Q: The target is a Ner winged helix-turn-helix DNA-binding domain-containing protein from an unclassified Bosea, possibly just one domain of it: MSNWTKQQILFALRESGTTVAAIAEKAEISRFTIYGALEQPYPKVANLISEALGKQPHDIWPEHYDATGARRGLLTRERAA

The starting antibody Fv, numbered sequentially along each chain, is: VH: QVQLVQSGAEVKKPGSSVKVSCKASGGSLIYAHISWVRQAPGQGLEWMGWIDNVPDTTNYAQKFQGRVIITADESSNTAYMELNSLKSEDTAVYYCAKVKAIDSDGPVQTTTRVLDIWGQGTMVTVSS VL: DIVLTQTPLSLPVSLGDQASISCRSSQSLVDAAGDNVLHWYLQKPGQSPKLLIYKASNRASGVPDRFSGSGSGTDFTLKISRVEAEDLGVYFCSQTLQTDHVTFGAGTKLELK

Here is the predicted structure of the unmutated complex.
Amino acid sequence: MSNWTKQQILFALRESGTTVAAIAEKAEISRFTIYGALEQPYPKVANLISEALGKQPHDIWPEHYDATGARRGLLTRERAA
Amino acid sequence: QVQLVQSGAEVKKPGSSVKVSCKASGGSLIYAHISWVRQAPGQGLEWMGWIDNVPDTTNYAQKFQGRVIITADESSNTAYMELNSLKSEDTAVYYCAKVKAIDSDGPVQTTTRVLDIWGQGTMVTVSS
Amino acid sequence: DIVLTQTPLSLPVSLGDQASISCRSSQSLVDAAGDNVLHWYLQKPGQSPKLLIYKASNRASGVPDRFSGSGSGTDFTLKISRVEAEDLGVYFCSQTLQTDHVTFGAGTKLELK
Repeated sequence: MSNWTKQQILFALRESGTTVAAIAEKAEISRFTIYGALEQPYPKVANLISEALGKQPHDIWPEHYDATGARRGLLTRERAA
Repeated sequence: QVQLVQSGAEVKKPGSSVKVSCKASGGSLIYAHISWVRQAPGQGLEWMGWIDNVPDTTNYAQKFQGRVIITADESSNTAYMELNSLKSEDTAVYYCAKVKAIDSDGPVQTTTRVLDIWGQGTMVTVSS
Repeated sequence: DIVLTQTPLSLPVSLGDQASISCRSSQSLVDAAGDNVLHWYLQKPGQSPKLLIYKASNRASGVPDRFSGSGSGTDFTLKISRVEAEDLGVYFCSQTLQTDHVTFGAGTKLELK
């Protein structure tokens, strides 16, 4: 199982009638925080996106979440390789 | 519109600790960025630090590093500031403020942060 | 750390006067997008601070147009075209250029002569 790509997530949001900008505005956070974390999300970004799509985090990021919704090992975002 | 309501005034002895609460109403703190600012009597504003809940990070002013702990409890919709090892110089009004993020519109991506909504303040008096 | 120096510290006025308050930064406050990351707050007597101006020249919601901000880089000015009684209080400039640093100027007290 592979994580959704950034493009897949953005397309799914549009098909659901929303955008990253709309989600960010409703949550009162920077849209750049969401954009920057789409492929390796922080837990709260994962929750924002999952709720907007009506999905579980493991549906979108199976490499980061197991089927129970638990985060697979704490991943620290590395600096660019 | 979010409103921030802070806990009541406190009188403390030197060497003790204080924990000031900041409860949000009319909105949720689950994704919020909360700043703490104090003002000694007759003095200016002094930034203490903030907690950003997306991503989950805290930053403290160097002056308070090691003495201040800023937290948020999403279930009670309340942020906290704890200041340890109190001295008489810590006598001040302590404010919480909600940080507003203002994104740039052009091709270069920057975010400006401002203290948009402020609590009413909590007087903490440290005296022996 | 970035130091903000406000002048004057006390500004006595008559109602209807124009007032001008200066804030000078120890470092440039221009971000990568070219925005000046300097803000102005008013604290009226007995009240919490209130945001007036963000990014040097943008009025916050509900702020009257008699307030205007200007300047760039290291030198910034807040002007009030016709001072009203509700404008009295202490004005603070503040910078948020760095995400882990917020500083305030010492304040300028706008008070009646």

How does it sit?

A: Every structure and binding verdict here comes from computation rather than experiment. The heavy chain makes the contacts. Its CDR-H1, CDR-H2 and framework Glu74 gather around target Lys44, while CDR-H3 lies along the target from Glu28 to Phe32, where a loop enters a helix.

Q: Does heavy-chain Tyr31Ser+Asp103Glu at least match the starting design?

A: No, it is predicted to fall far short. Tyr31 in CDR-H1 rests against target Ala27, Lys44 and Leu48. Asp103 in CDR-H3 hydrogen-bonds to target Ser30 and the Arg31 backbone, and forms a salt bridge with Arg31. Serine removes bulk and glutamate lengthens the acid, but without a reliable placement for the mutant, neither can be singled out.

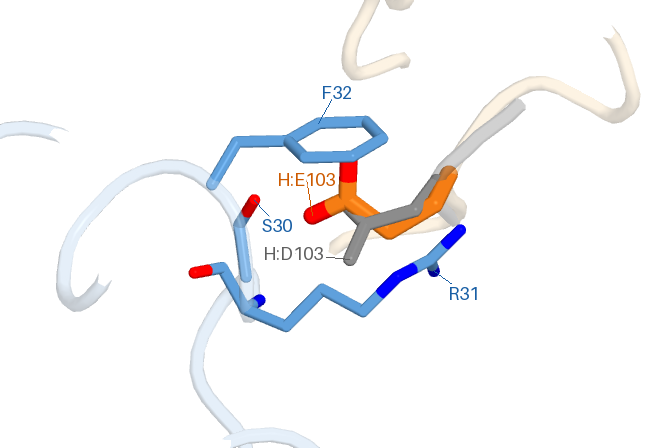
Heavy-chain Asp103Glu, overlaid on the earlier pose by target Ser30, Arg31 and Phe32, with the old side chain gray, the new orange and the target blue. These views use one predicted model apiece and draw its polar contacts as dashes; the text counts only contacts that most of the models share.

Q: Any binding benefit from heavy-chain Tyr31Leu?

A: None, it is a predicted liability. Leucine still reaches target Ala27 and Leu48 but loses Lys44, whose long side chain may favor the broad ring in this setting.

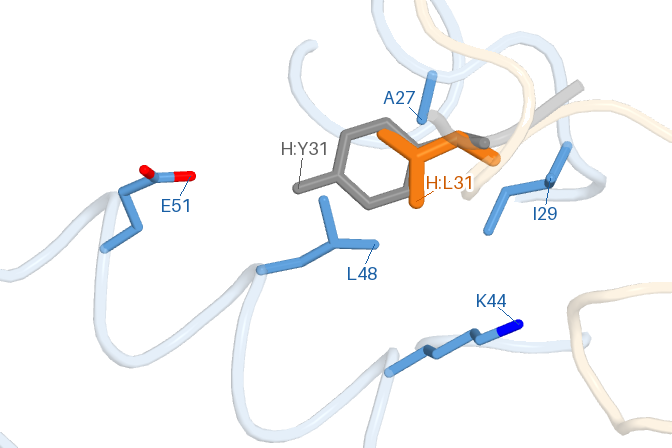
Heavy-chain Tyr31Leu near target Ala27, Lys44 and Leu48.

Q: How does heavy-chain Ala101Val+Gln109Pro compare with the starting design?

A: It is expected to outperform it. In CDR-H3, position 101 trades target Ser30 for Ile29, a natural hydrophobic partner for valine. Proline keeps glutamine's contact with target Phe32 and may stiffen the loop. Either could be responsible, and both carry forward.

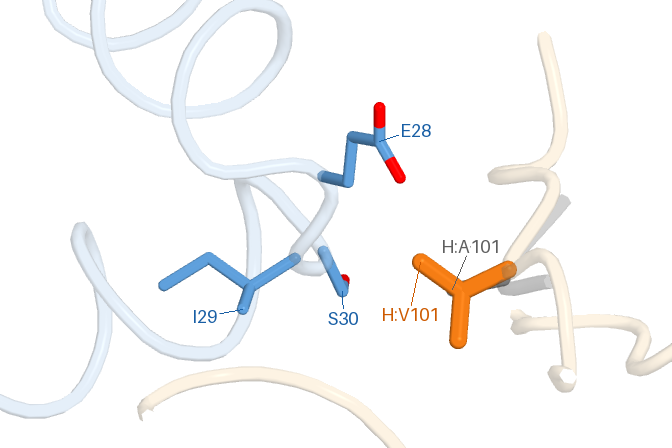
Heavy-chain Ala101Val beside target Glu28, Ile29 and Ser30.

Q: Heavy-chain Pro55Phe: good idea or bad for binding?

A: Good, as predicted affinity rises. This CDR-H2 residue keeps its contact with target Tyr42, adds a backbone hydrogen bond to it and reaches target Thr33. The larger ring and freer backbone probably outweigh heavy-chain Val54 slipping off target Ile29. This becomes the best design so far.

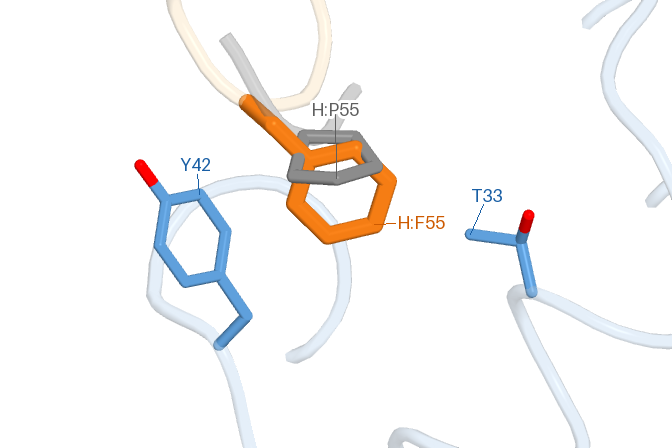
Heavy-chain Pro55Phe with target Thr33 and Tyr42.

Q: What does heavy-chain Ile30Glu do to binding?

A: Nothing notable in the prediction. This CDR-H1 position stops leaning on target Lys44 but keeps its backbone hydrogen bond there. Heavy-chain Tyr31 gains a bond to that lysine's backbone and leaves target Ala27, while heavy-chain Asp56 loses a salt bridge to the lysine. The changes may offset each other, and Ile30 stays.

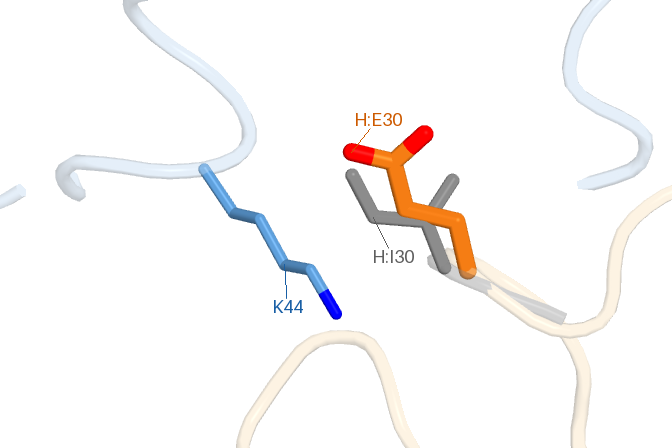
Heavy-chain Ile30Glu beside target Lys44.

Q: Does heavy-chain Lys98Arg+Asp103Trp hold up against the best design so far?

A: No, its predicted binding is far poorer. Lys98 in CDR-H3 pairs with target Glu28, and arginine preserves that charge. Tryptophan puts a bulky ring where a small acid meets target Arg31. That seems the likelier problem, though the mutant has no trustworthy pose to inspect.

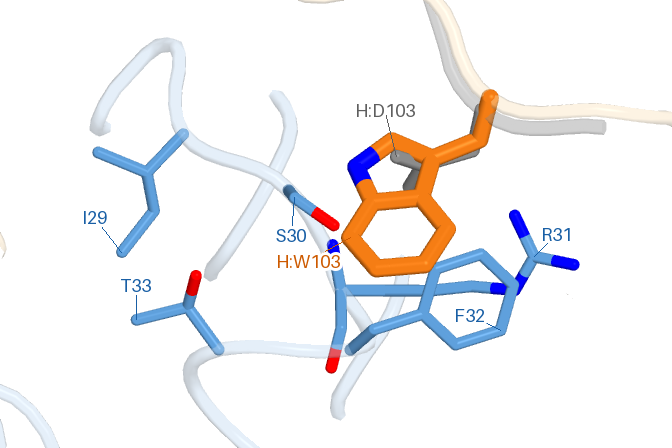
Heavy-chain Asp103Trp, overlaid on the earlier pose near target Ser30, Arg31 and Phe32.

Q: Is anything gained from heavy-chain Asp56Leu+Pro109Arg?

A: No benefit or harm is predicted. Leucine in CDR-H2 gives up the salt bridge and only grazes target Lys44, and heavy-chain Ile30 stops resting against that lysine. Arginine, like proline, lies against target Phe32. The bridge may be dispensable, or arginine may compensate. Neither mutation is kept.

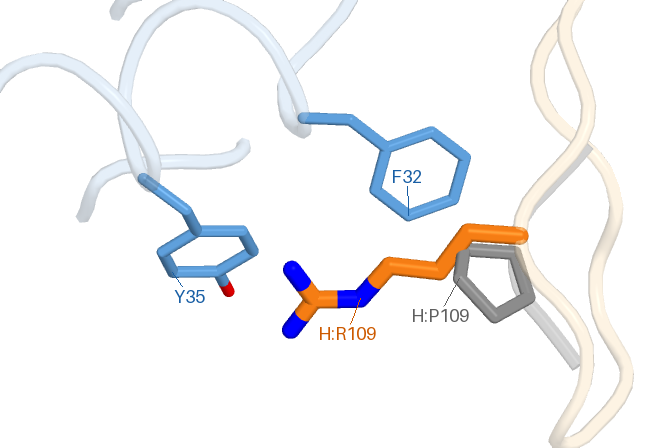
Heavy-chain Pro109Arg near target Phe32 and Tyr35.

Q: Evaluate heavy-chain Tyr31Lys+Val101Ile against the best design so far.

A: It is expected to underperform. Tyrosine here covers target Ala27, Ile29, Lys44 and Leu48, whereas lysine only brushes Lys44, perhaps repelled by its like charge. Isoleucine adds target Ser30 to its Ile29 contact, but heavy-chain Thr111 loses its hydrogen bond to Ser30, and heavy-chain Ile30 lets go of Lys44. Either mutation could contribute.

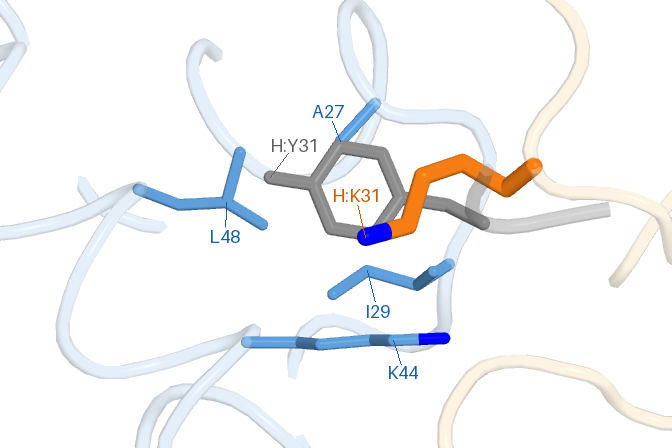
Heavy-chain Tyr31Lys near target Ala27, Ile29, Lys44 and Leu48.

Q: Is heavy-chain Pro109Val a good idea?

A: No, predicted binding drops. Both residues sit against target Phe32, so the contacts don't explain it. Branched valine may suit this loop's shape less well.

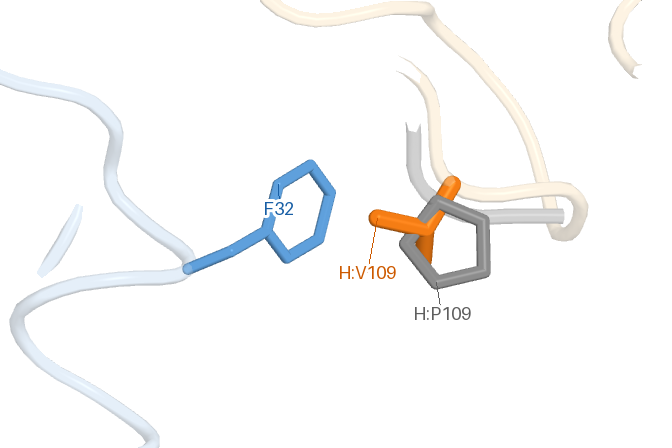
Heavy-chain Pro109Val beside target Phe32.

Q: What happens with heavy-chain Asp103Val+Pro109Tyr?

A: Modelled binding weakens sharply, and no dependable pose emerges. Valine's side chain cannot replace aspartate's polar bonds to target Ser30 and Arg31, and tyrosine adds bulk by target Phe32. Their effects can't be separated.

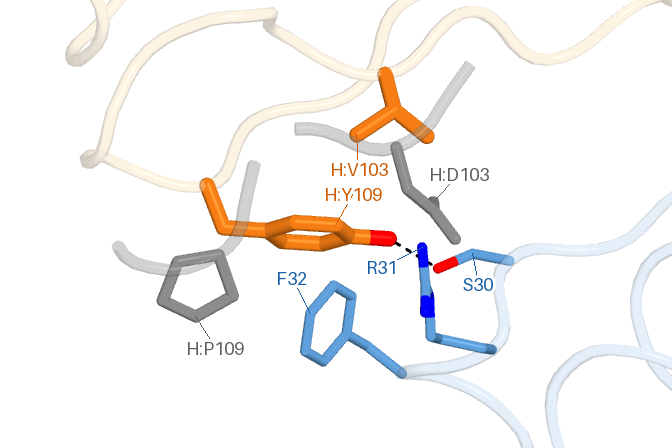
Heavy-chain Asp103Val+Pro109Tyr near target Ser30, Arg31 and Phe32.

Q: Does heavy-chain Val54Pro+Asp56Gln equal the best design so far?

A: No, it is predicted to fall well below. Position 54 touches the target only lightly either way, but neutral glutamine forfeits the salt bridge to target Lys44, and heavy-chain Ile30 loses its backbone bond to that lysine. Since an earlier mutant tolerates losing Asp56, proline distorting CDR-H2 is a plausible cause.

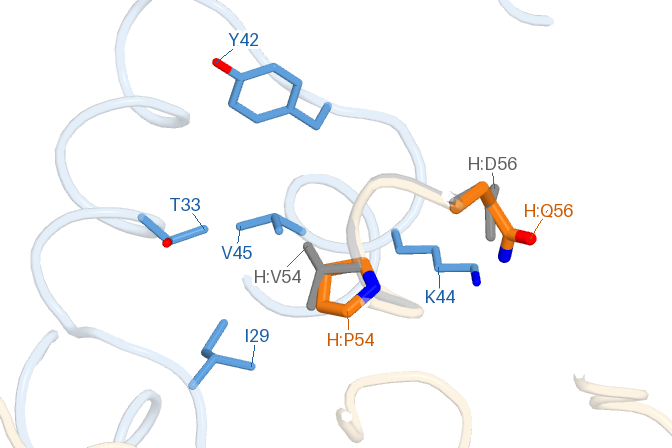
Heavy-chain Val54Pro+Asp56Gln near target Ile29, Tyr42 and Lys44.

Q: Any benefit from heavy-chain Tyr31Leu+Leu115Pro?

A: Yes, a predicted benefit, and both are kept. Leucine at 31 holds target Ile29 and Lys44 but gives up Ala27 and Leu48, while heavy-chain Val101 shifts from target Ile29 to Ser30. Position 115 in CDR-H3 has no lasting target contact before or after. Tyr31Leu alone is unfavorable in the starting design, so proline may help by shaping the loop, or the intervening mutations may change how leucine fits.

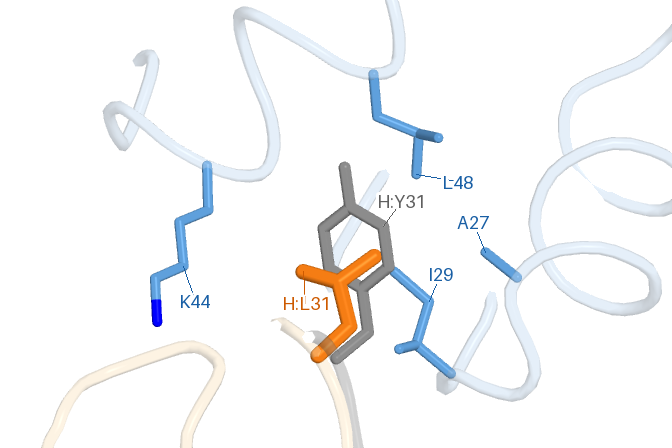
Heavy-chain Tyr31Leu near target Ala27, Ile29, Lys44 and Leu48.

Q: How does heavy-chain Ile30Glu compare in this new background?

A: It is expected to roughly match the best design so far. Like isoleucine, glutamate lies against target Lys44 and bonds to it through the backbone, which any side chain might allow. No salt bridge appears, and Ile30 remains.

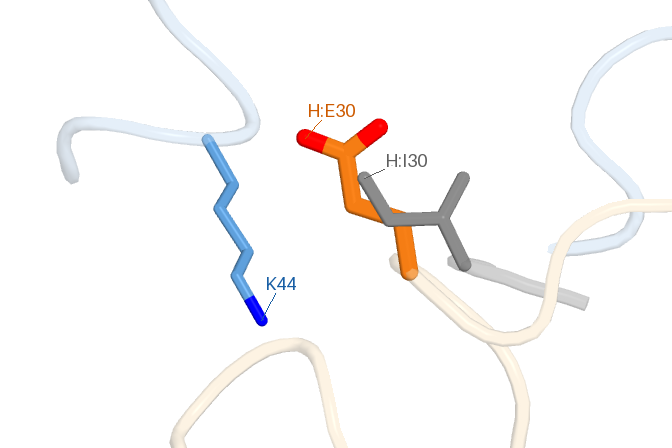
Heavy-chain Ile30Glu next to target Lys44.

Q: Light-chain Gln98Glu+Thr99Val: good or bad for binding?

A: Neither, as predicted binding holds steady. These CDR-L3 positions make no consistent target contact in either form, which probably explains why added charge and hydrophobicity matter little. They are not carried forward.

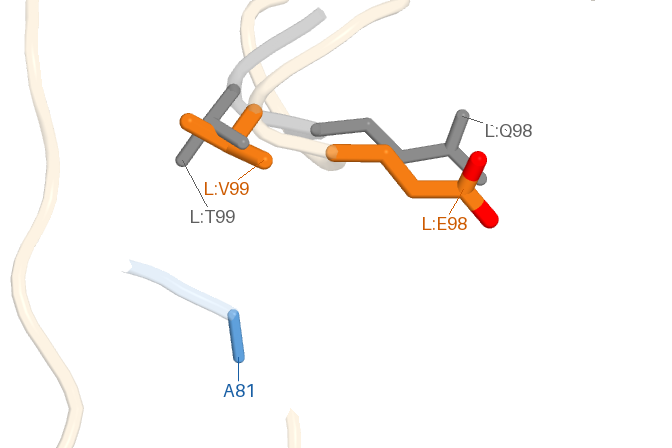
Light-chain Gln98Glu+Thr99Val with target Ala81.

Q: What does heavy-chain His33Ile do?

A: It strengthens predicted binding and is kept. Neither residue at this CDR-H1 position stays in touch with the target, but heavy-chain Phe55 regains its backbone hydrogen bond to target Tyr42, which has lapsed along the way. Isoleucine may act indirectly by supporting the neighboring loop.

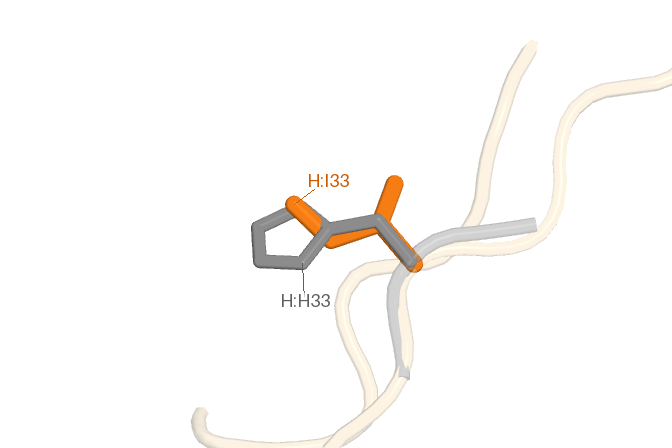
Heavy-chain His33Ile, with no target residue close enough to draw.

Q: Is heavy-chain Asp103Ser+Pro109Glu at least as good as the best design so far?

A: No, it is predicted to be much weaker. Serine keeps the hydrogen bonds to target Ser30 and the Arg31 backbone, but loses the salt bridge and the close fit against Ser30. Glutamate still meets target Phe32, while heavy-chain Phe55 loses its bond to target Tyr42. The missing charge at 103 is a likely cause, though glutamate may share the blame.

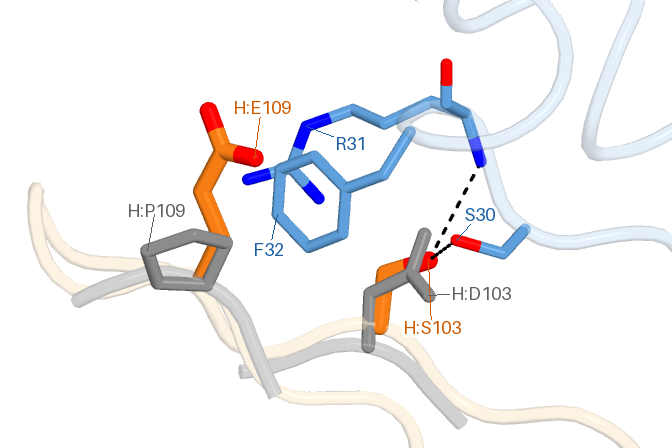
Heavy-chain Asp103Ser+Pro109Glu by target Ser30, Arg31 and Phe32.

Q: Which design is best overall?

A: The one with heavy-chain Tyr31Leu+His33Ile+Pro55Phe+Ala101Val+Gln109Pro+Leu115Pro. It has a confidently modelled interface and is predicted to bind far better than the start: VH: QVQLVQSGAEVKKPGSSVKVSCKASGGSLILAIISWVRQAPGQGLEWMGWIDNVFDTTNYAQKFQGRVIITADESSNTAYMELNSLKSEDTAVYYCAKVKVIDSDGPVPTTTRVPDIWGQGTMVTVSS VL: DIVLTQTPLSLPVSLGDQASISCRSSQSLVDAAGDNVLHWYLQKPGQSPKLLIYKASNRASGVPDRFSGSGSGTDFTLKISRVEAEDLGVYFCSQTLQTDHVTFGAGTKLELK

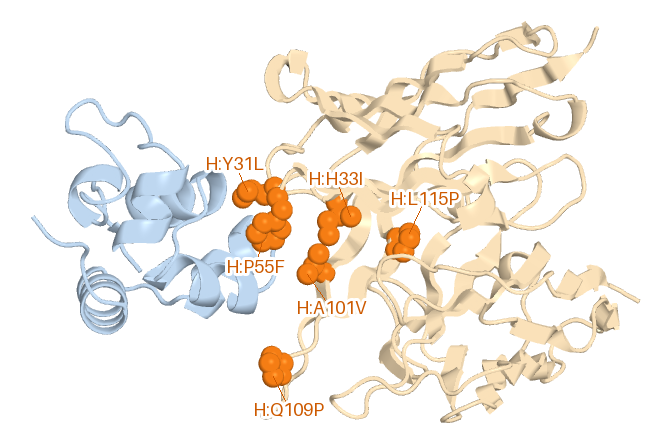
The final complex, with the target pale blue, the binder pale orange and side chains that differ from the start as orange spheres.

Q: What does this target want from a binder?

A: The predictions favor a short acid at heavy-chain 103, facing target Ser30 and Arg31. Every mutant replacing Asp103 fares far worse, even with glutamate, although each carries a second mutation. Nearby, the favored design pairs heavy-chain Lys98 with target Glu28, and sets compact Val101 and Pro109 against target Ser30 and Phe32.

Target Lys44 is the other hub, taking backbone bonds from heavy-chain Ile30 and Asn53, salt bridges from Asp56 and Glu74, and hydrophobic contact from Leu31, whose merit may depend on context. An aromatic ring at heavy-chain 55 suits target Thr33 and Tyr42. Heavy-chain Ile33, and possibly Pro115, appear to help from behind the interface.

The predictions argue against losing Asp103 or placing valine at heavy-chain 109. Less certainly, since they appear only in pairs, they also disfavor serine or lysine at heavy-chain 31 and proline at heavy-chain 54.